User: The target is a plasmid stabilization protein from the Chryseobacterium group.

Target sequence: MYIFWTNRAKSDLEILEDFLIENWGFDVLEDFYEILERKISLLENGNLIHQKYEDTEFHKLLVTKHNSIIYEISGNQINLLNMINNFRNPDSNYNLITEK

Starting nanobody, numbered sequentially along the chain: EVQLVESGGGLVQPGGSLRLSCAASGFTSGDLLMSWVRQAPGKGLEWVATISLGDRSKYYVDSVKGRFTISRDNAKKSLYLQMNSLRAEDTAVYYCARLLSLRAVRTGEVNIAHRGQGTLVTVSS

Folding the sequences together gives this model.
Amino acid sequence: MYIFWTNRAKSDLEILEDFLIENWGFDVLEDFYEILERKISLLENGNLIHQKYEDTEFHKLLVTKHNSIIYEISGNQINLLNMINNFRNPDSNYNLITEK
Amino acid sequence: EVQLVESGGGLVQPGGSLRLSCAASGFTSGDLLMSWVRQAPGKGLEWVATISLGDRSKYYVDSVKGRFTISRDNAKKSLYLQMNSLRAEDTAVYYCARLLSLRAVRTGEVNIAHRGQGTLVTVSS
């Protein structure tokens, strides 16, 4: 499977990077990237069962306790659509994702 | 199979400029963090710069800040290093690399998952 980062997902990642550096320091950002790379590798290699996101055609990948990636599968490509904060209001996350 | 191919090295006078390119192919998960590392003659590997996927999160070793700019083109799977105001101490073989973590940014320690064969930059009068 090929991983494609949408512009929205890239922007979400940049915002999260800034947040982690500003509030928790570089050590936490290091840890986050190690986890993210492992999770993306599992997704790319097909070494996980795709979890459905609510009642949508989209899927959810838990990255850390606080953050998930929303994605879709299109042929041999996985499109990463958003990174969401798991503590954020669920309706806000749902509305943001489903308006795509 | 992952392949990284560097190009753009050469001989340049002090104060000159070069732009290095890296073509990446065969990555399974390898385009989150892309880096340049270098090896001066008789020295170990030194981390130079890292860029995250989002083109705005860029990190540099102190000795090159303000002179070097890392960039990437995700559609072309390409990584670049614009080197300005080159100095003799910048003479090295430069490698495009996928690092295992951002640890190099904090400590300077280089843990490489993949790298190319390198491109030689010589800064000399």

Model: All structures and outcomes here are computational predictions, not assay measurements.

User: Does changing the binder's glycine 54 to threonine weaken or strengthen its association with the target?

Model: It is predicted to do neither. Gly54 in CDR2 only grazes target Glu14, while threonine rests against target Lys10 and Glu14. Elsewhere, binder Ser29 loses its backbone hydrogen bond to target Glu44. The starting design stays.

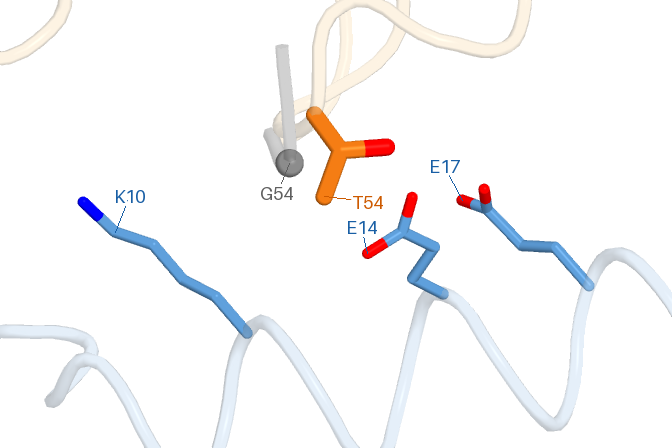
Glycine 54 to threonine, with the old residue gray, the new one orange, and target Lys10, Glu14 and Glu17 blue. These views use one predicted model apiece and draw its polar contacts as dashes; the text counts only contacts that most of the models share.

User: Does combining glycine 30 to serine, glycine 54 to threonine and serine 57 to valine hurt binding?

Model: No, it helps predicted binding greatly. In CDR2, Val57 gives up serine's hydrogen bond to target Glu17 but packs against that residue and Leu29. Binder Thr54 now supplies a hydrogen bond to Glu17 and lies against target Leu13 and Glu14. Ser30 in CDR1 just brushes target Glu44. Binder Leu53 loses contact with target Leu13, and binder Arg106 loses its salt bridge to target Asp27.

Threonine may satisfy Glu17 while valine adds nonpolar contact, but no single replacement can take the credit. All three carry forward.

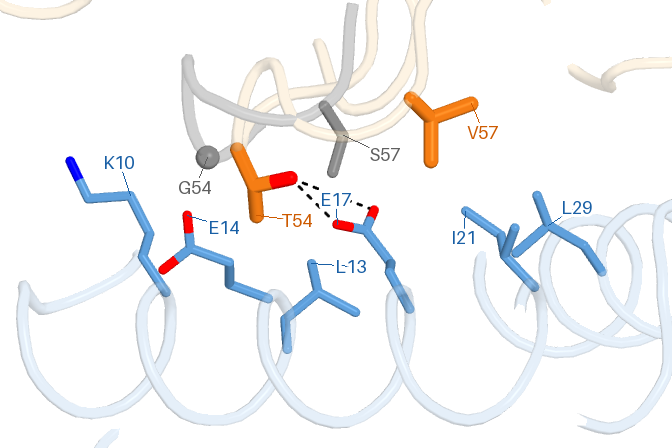
Glycine 54 to threonine and serine 57 to valine, with target Leu13, Glu14, Glu17 and Leu29.

User: Would the serine 101 to glycine variant bind better or worse than the best design so far?

Model: Better, by prediction. Ser101 in CDR3 has no stable target contact, whereas Gly101 forms a backbone hydrogen bond to target Glu37. Glycine's flexibility may let the backbone turn toward the carboxylate. This replacement is kept.

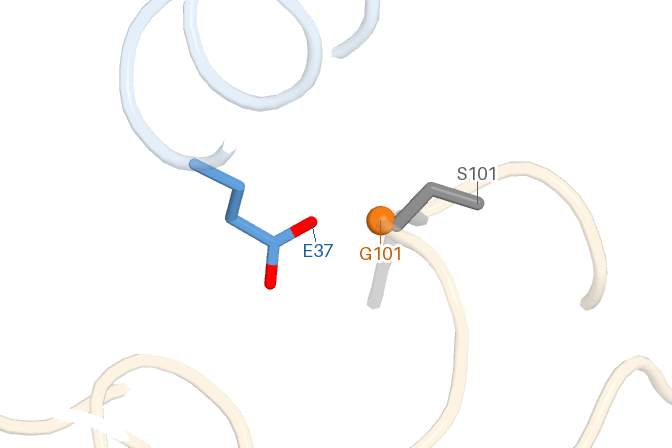
Serine 101 to glycine, beside target Glu37.

User: Do threonine 54 to glycine, arginine 56 to alanine and arginine 106 to tyrosine together weaken or strengthen binding?

Model: They weaken predicted binding sharply. The variant has no reliable placement, so its contacts are unknown. It removes Thr54, which hydrogen-bonds to target Glu17, and two salt-bridging side chains: Arg56 in CDR2 pairs with target Glu14 and Asp18, and Arg106 in CDR3 with target Glu30. Losing positive charge against this acidic surface plausibly contributes.

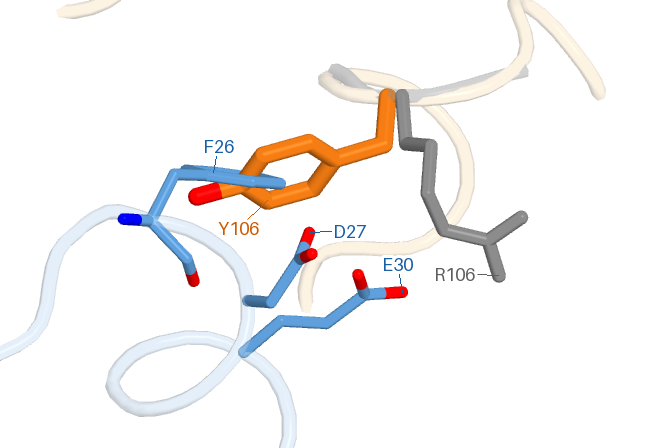
Arginine 106 to tyrosine, overlaid on the earlier pose, with target Phe26, Asp27 and Glu30.

User: How would you rate arginine 56 to tryptophan, tyrosine 59 to leucine and glycine 101 to tyrosine as a set?

Model: Very harmful to predicted binding. Beforehand, binder Arg56 pairs with target Glu14 and Asp18, Tyr59 in CDR2 leans on target Phe26, and Gly101 bonds to target Glu37. The new complex is too uncertain to read, so lost charge, lost aromatic packing and crowding all remain possible causes.

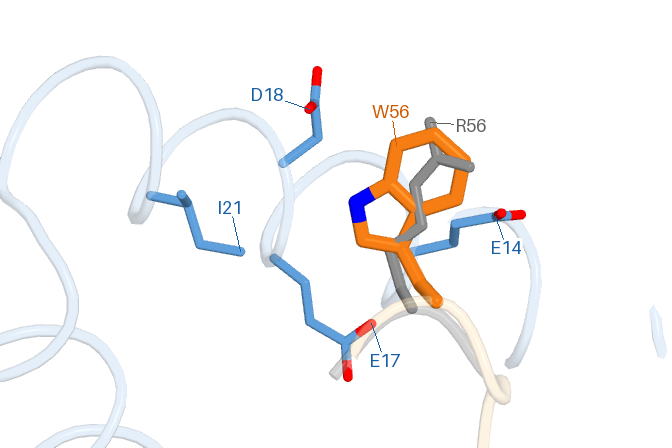
Arginine 56 to tryptophan, with target Glu14, Glu17, Asp18 and Ile21.

User: Does threonine 54 to lysine bring stronger binding than the best design so far?

Model: No, modelled binding weakens greatly, and no dependable pose emerges. Lysine might seem suited to target Glu14 and Glu17, but binder Thr54 already fits against them and Leu13 while hydrogen-bonding to Glu17. The site probably lacks room for a long side chain, even one of complementary charge.

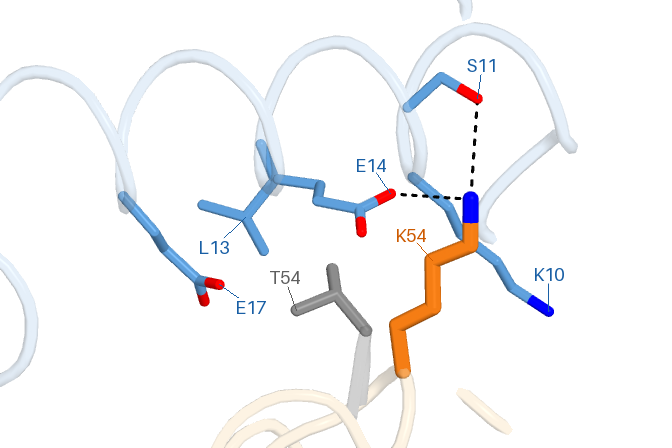
Threonine 54 to lysine, with target Lys10, Leu13, Glu14 and Glu17.

User: Does phenylalanine 27 to tyrosine weaken or strengthen the association?

Model: Neither, in the prediction. Phe27 in CDR1 only skims target Tyr2, and tyrosine makes no lasting contact, so the added hydroxyl appears to have no target partner. Phenylalanine stays.

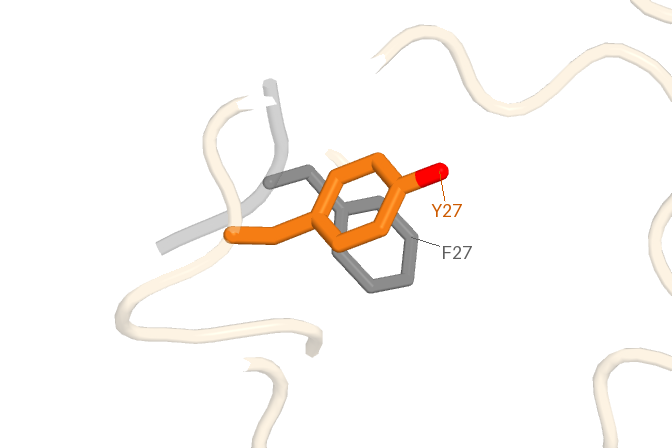
Phenylalanine 27 to tyrosine, with no target residue close enough to draw.

User: Does valine 57 to leucine hurt binding?

Model: No, predicted binding is essentially unchanged. Leucine keeps valine's contacts with target Glu17 and Leu29 and also reaches target Tyr33, while binder Thr54 stops packing against Glu17. The gain and loss may cancel, and valine is retained.

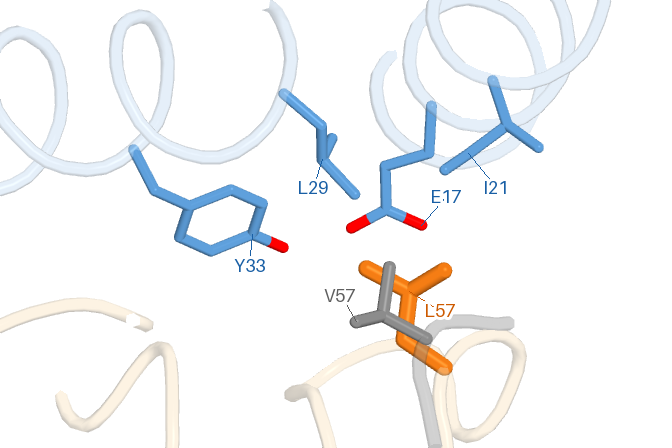
Valine 57 to leucine, with target Glu17, Ile21, Leu29 and Tyr33.

User: Would a variant with serine 29 to arginine, serine 52 to tryptophan and arginine 56 to asparagine bind better or worse?

Model: Far worse, as modelled, and the binder sits differently. Originally Ser29 in CDR1 lightly touches target Ile3 and Glu44, and Ser52 in CDR2 grazes target Glu17 and Tyr33. Now Trp52 lies against target Trp5 and Lys10, while Arg29 and Asn56 hold no steady contact, so the salt bridges to target Glu14 and Asp18 are gone. Tryptophan's bulk may force the shift, but its effect is not isolated.

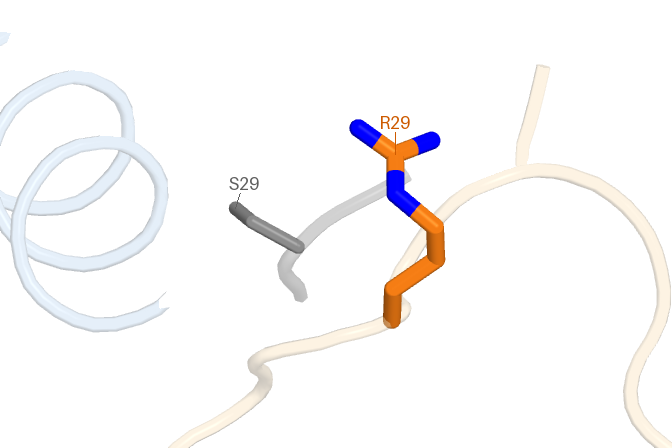
Serine 29 to arginine, with the earlier binder overlaid on the variant's pose and no target residue near enough to draw.

User: Do phenylalanine 27 to methionine, aspartate 55 to glycine and leucine 100 to histidine weaken or strengthen binding?

Model: They strengthen predicted binding, though their own contacts do not explain why. Met27 loses phenylalanine's faint touch on target Tyr2, position 55 in CDR2 has no stable contact either way, and position 100 in CDR3 still only brushes target Glu37. Elsewhere, binder Ser30 gains a hydrogen bond to target Trp5, and binder Arg56 loses its salt bridge to target Glu14. Removing a negative charge near an acidic surface could help. All three join the best design so far.

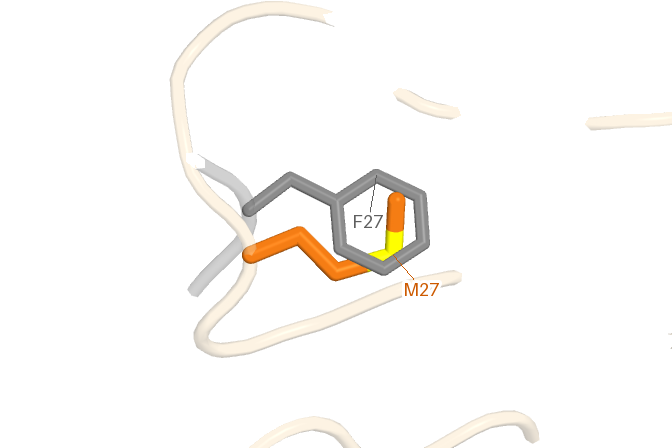
Phenylalanine 27 to methionine, with no target residue within drawing range.

User: How would you rate valine 105 to tyrosine?

Model: Most likely very harmful, according to the prediction. Val105 in CDR3 sits against target Phe26, but tyrosine finds no steady contact. Binder Leu102 also loses target Tyr33, and binder Ser52 loses a hydrogen bond to target Glu17, although Arg56 regains its bridge to target Glu14. The ring probably cannot fit where valine does and unsettles the surrounding interface.

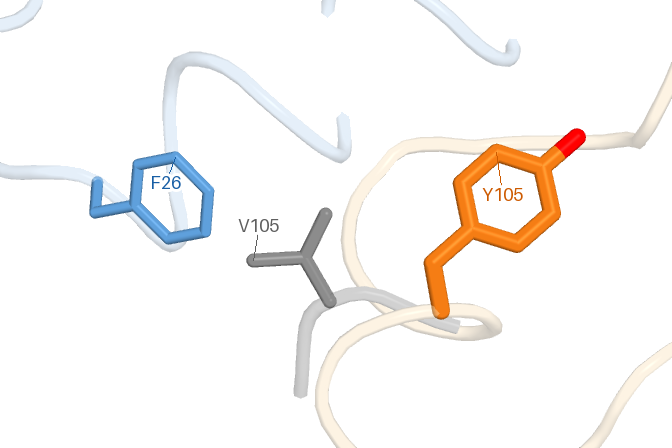
Valine 105 to tyrosine, beside target Phe26.

User: Does arginine 106 to leucine give stronger binding than the best design so far?

Model: No, computed binding is much weaker. Leucine still touches target Phe26 but loses arginine's packing and salt bridge with target Glu30, suggesting that the charge pair matters. In addition, binder Ser30 switches its hydrogen bond from target Trp5 to Glu44, and binder Arg56 loses contact with target Glu17.

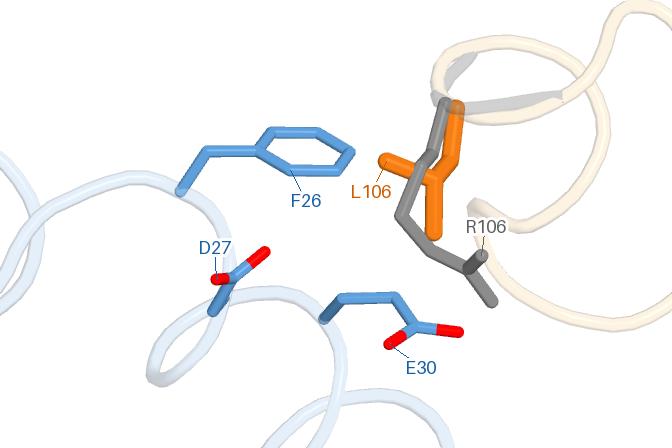
Arginine 106 to leucine, with target Phe26, Asp27 and Glu30.

User: Do threonine 28 to valine, serine 52 to lysine and tyrosine 59 to leucine weaken or strengthen the association?

Model: They are predicted to weaken it severely, leaving no trustworthy pose. In the best design so far, Thr28 in CDR1 meets target Tyr2 and Glu44, Ser52 hydrogen-bonds to target Glu17, and Tyr59 covers target Phe26 and Leu29. Crowding by lysine or loss of the aromatic ring could be responsible, but the effects cannot be separated.

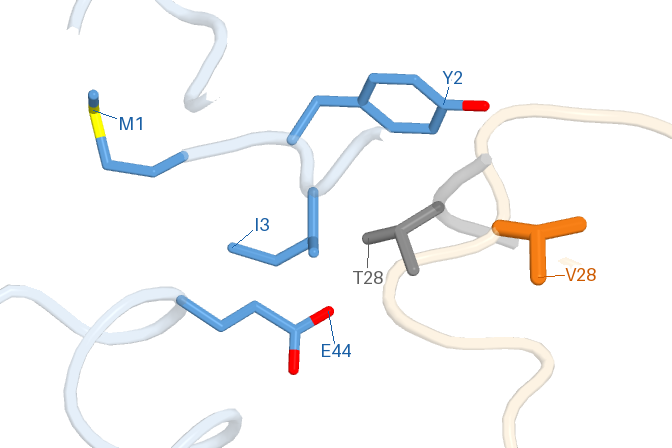
Threonine 28 to valine, with target Met1, Tyr2, Ile3 and Glu44.

User: Does serine 29 to tyrosine hurt binding?

Model: No, expected binding is about the same. Binder Ser29 hydrogen-bonds to the backbone of target Ile3, whereas tyrosine merely grazes Ile3 and Glu44. Binder Ser30 loses its bond to target Trp5, and binder Met27 gains contact with target Tyr2, perhaps compensating. Serine stays.

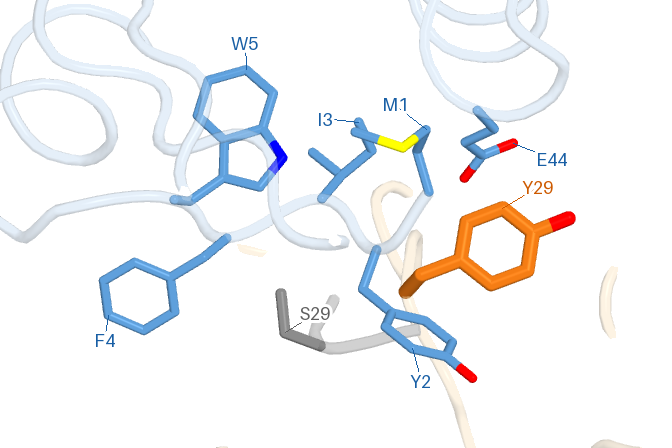
Serine 29 to tyrosine, with target Tyr2, Ile3, Trp5 and Glu44.

User: Would a variant with leucine 32 to glutamate, leucine 53 to tyrosine and threonine 54 to lysine bind better or worse?

Model: Far worse in the prediction, with no reliable placement. Leu32 in CDR1 normally nestles against target Trp5, Leu36 and Glu37, so glutamate would put a negative charge beside nonpolar groups and another acid. Leu53 in CDR2 contacts target Trp5 and Lys10, where tyrosine may be too large. Lys54 removes threonine's bond to target Glu17 and is very damaging alone in an earlier variant, so the other two cannot be judged individually.

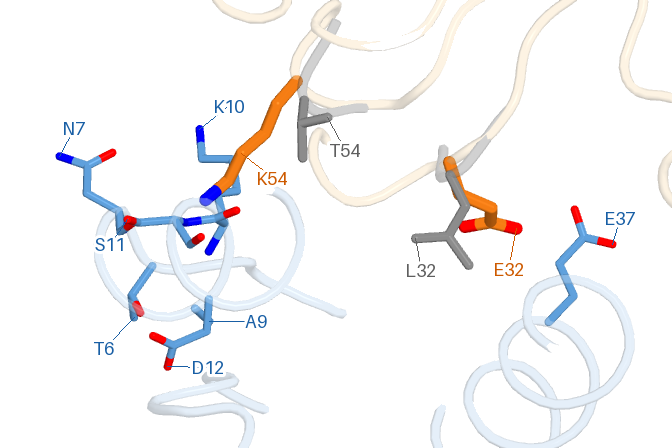
Leucine 32 to glutamate and threonine 54 to lysine, overlaid on the earlier pose, with target residues including Asn7, Lys10 and Glu37.

User: Does serine 29 to valine weaken or strengthen binding?

Model: Neither; predicted binding holds steady. Valine loses serine's hydrogen bond to target Ile3 and only skims target Glu44. As with tyrosine, binder Met27 picks up target Tyr2 while binder Ser30 loses its bond to target Trp5, suggesting that this edge can trade contacts cheaply. The replacement is not kept.

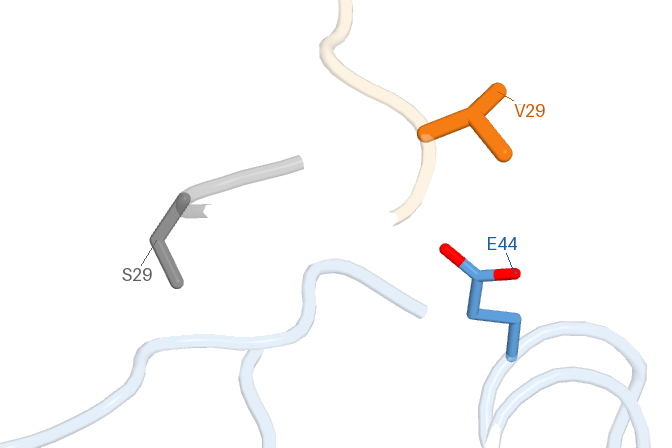
Serine 29 to valine beside target Glu44, with the earlier binder overlaid on the variant's pose.

User: Which design is best overall?

Model: The one carrying Met27, Ser30, Thr54, Gly55, Val57, His100 and Gly101. It has a confidently modelled interface and is predicted to bind far better than the starting nanobody.

Its sequence: EVQLVESGGGLVQPGGSLRLSCAASGMTSSDLLMSWVRQAPGKGLEWVATISLTGRVKYYVDSVKGRFTISRDNAKKSLYLQMNSLRAEDTAVYYCARLHGLRAVRTGEVNIAHRGQGTLVTVSS

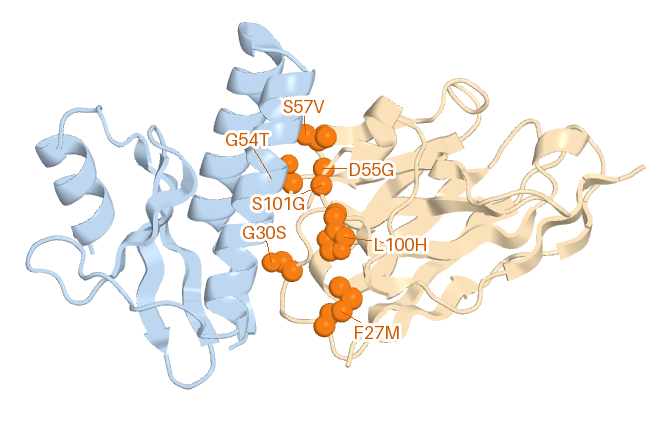
The whole final complex, with the target pale blue, the binder pale orange and side chains that differ from the start as orange spheres.

User: What does this target want from a binder?

Model: The predictions favor nonpolar packing combined with well-placed partners for the target's acidic residues. Binder Leu32 and Leu53 cover target Trp5, while binder Leu33, Val57, Tyr59, Leu102 and Val105 cover the target patch of Phe26, Leu29 and Tyr33. Position 57 accepts valine or leucine, and position 105 strongly prefers valine to tyrosine.

For the acids, they favor arginine at binder position 106 facing target Glu30, and probably at 56 facing target Asp18, although that arginine is only replaced in combinations. Small hydroxyl side chains at 52 and 54 serve target Glu17, and glycine at 101 offers its backbone to target Glu37. Binder positions 27 and 29 are tolerant.

The predictions argue against lysine at 54, a large ring at 105 and removing the charge at 106. Less directly, they also discourage bulk at 52 or 101, an acid at 32 and losing the ring at 59.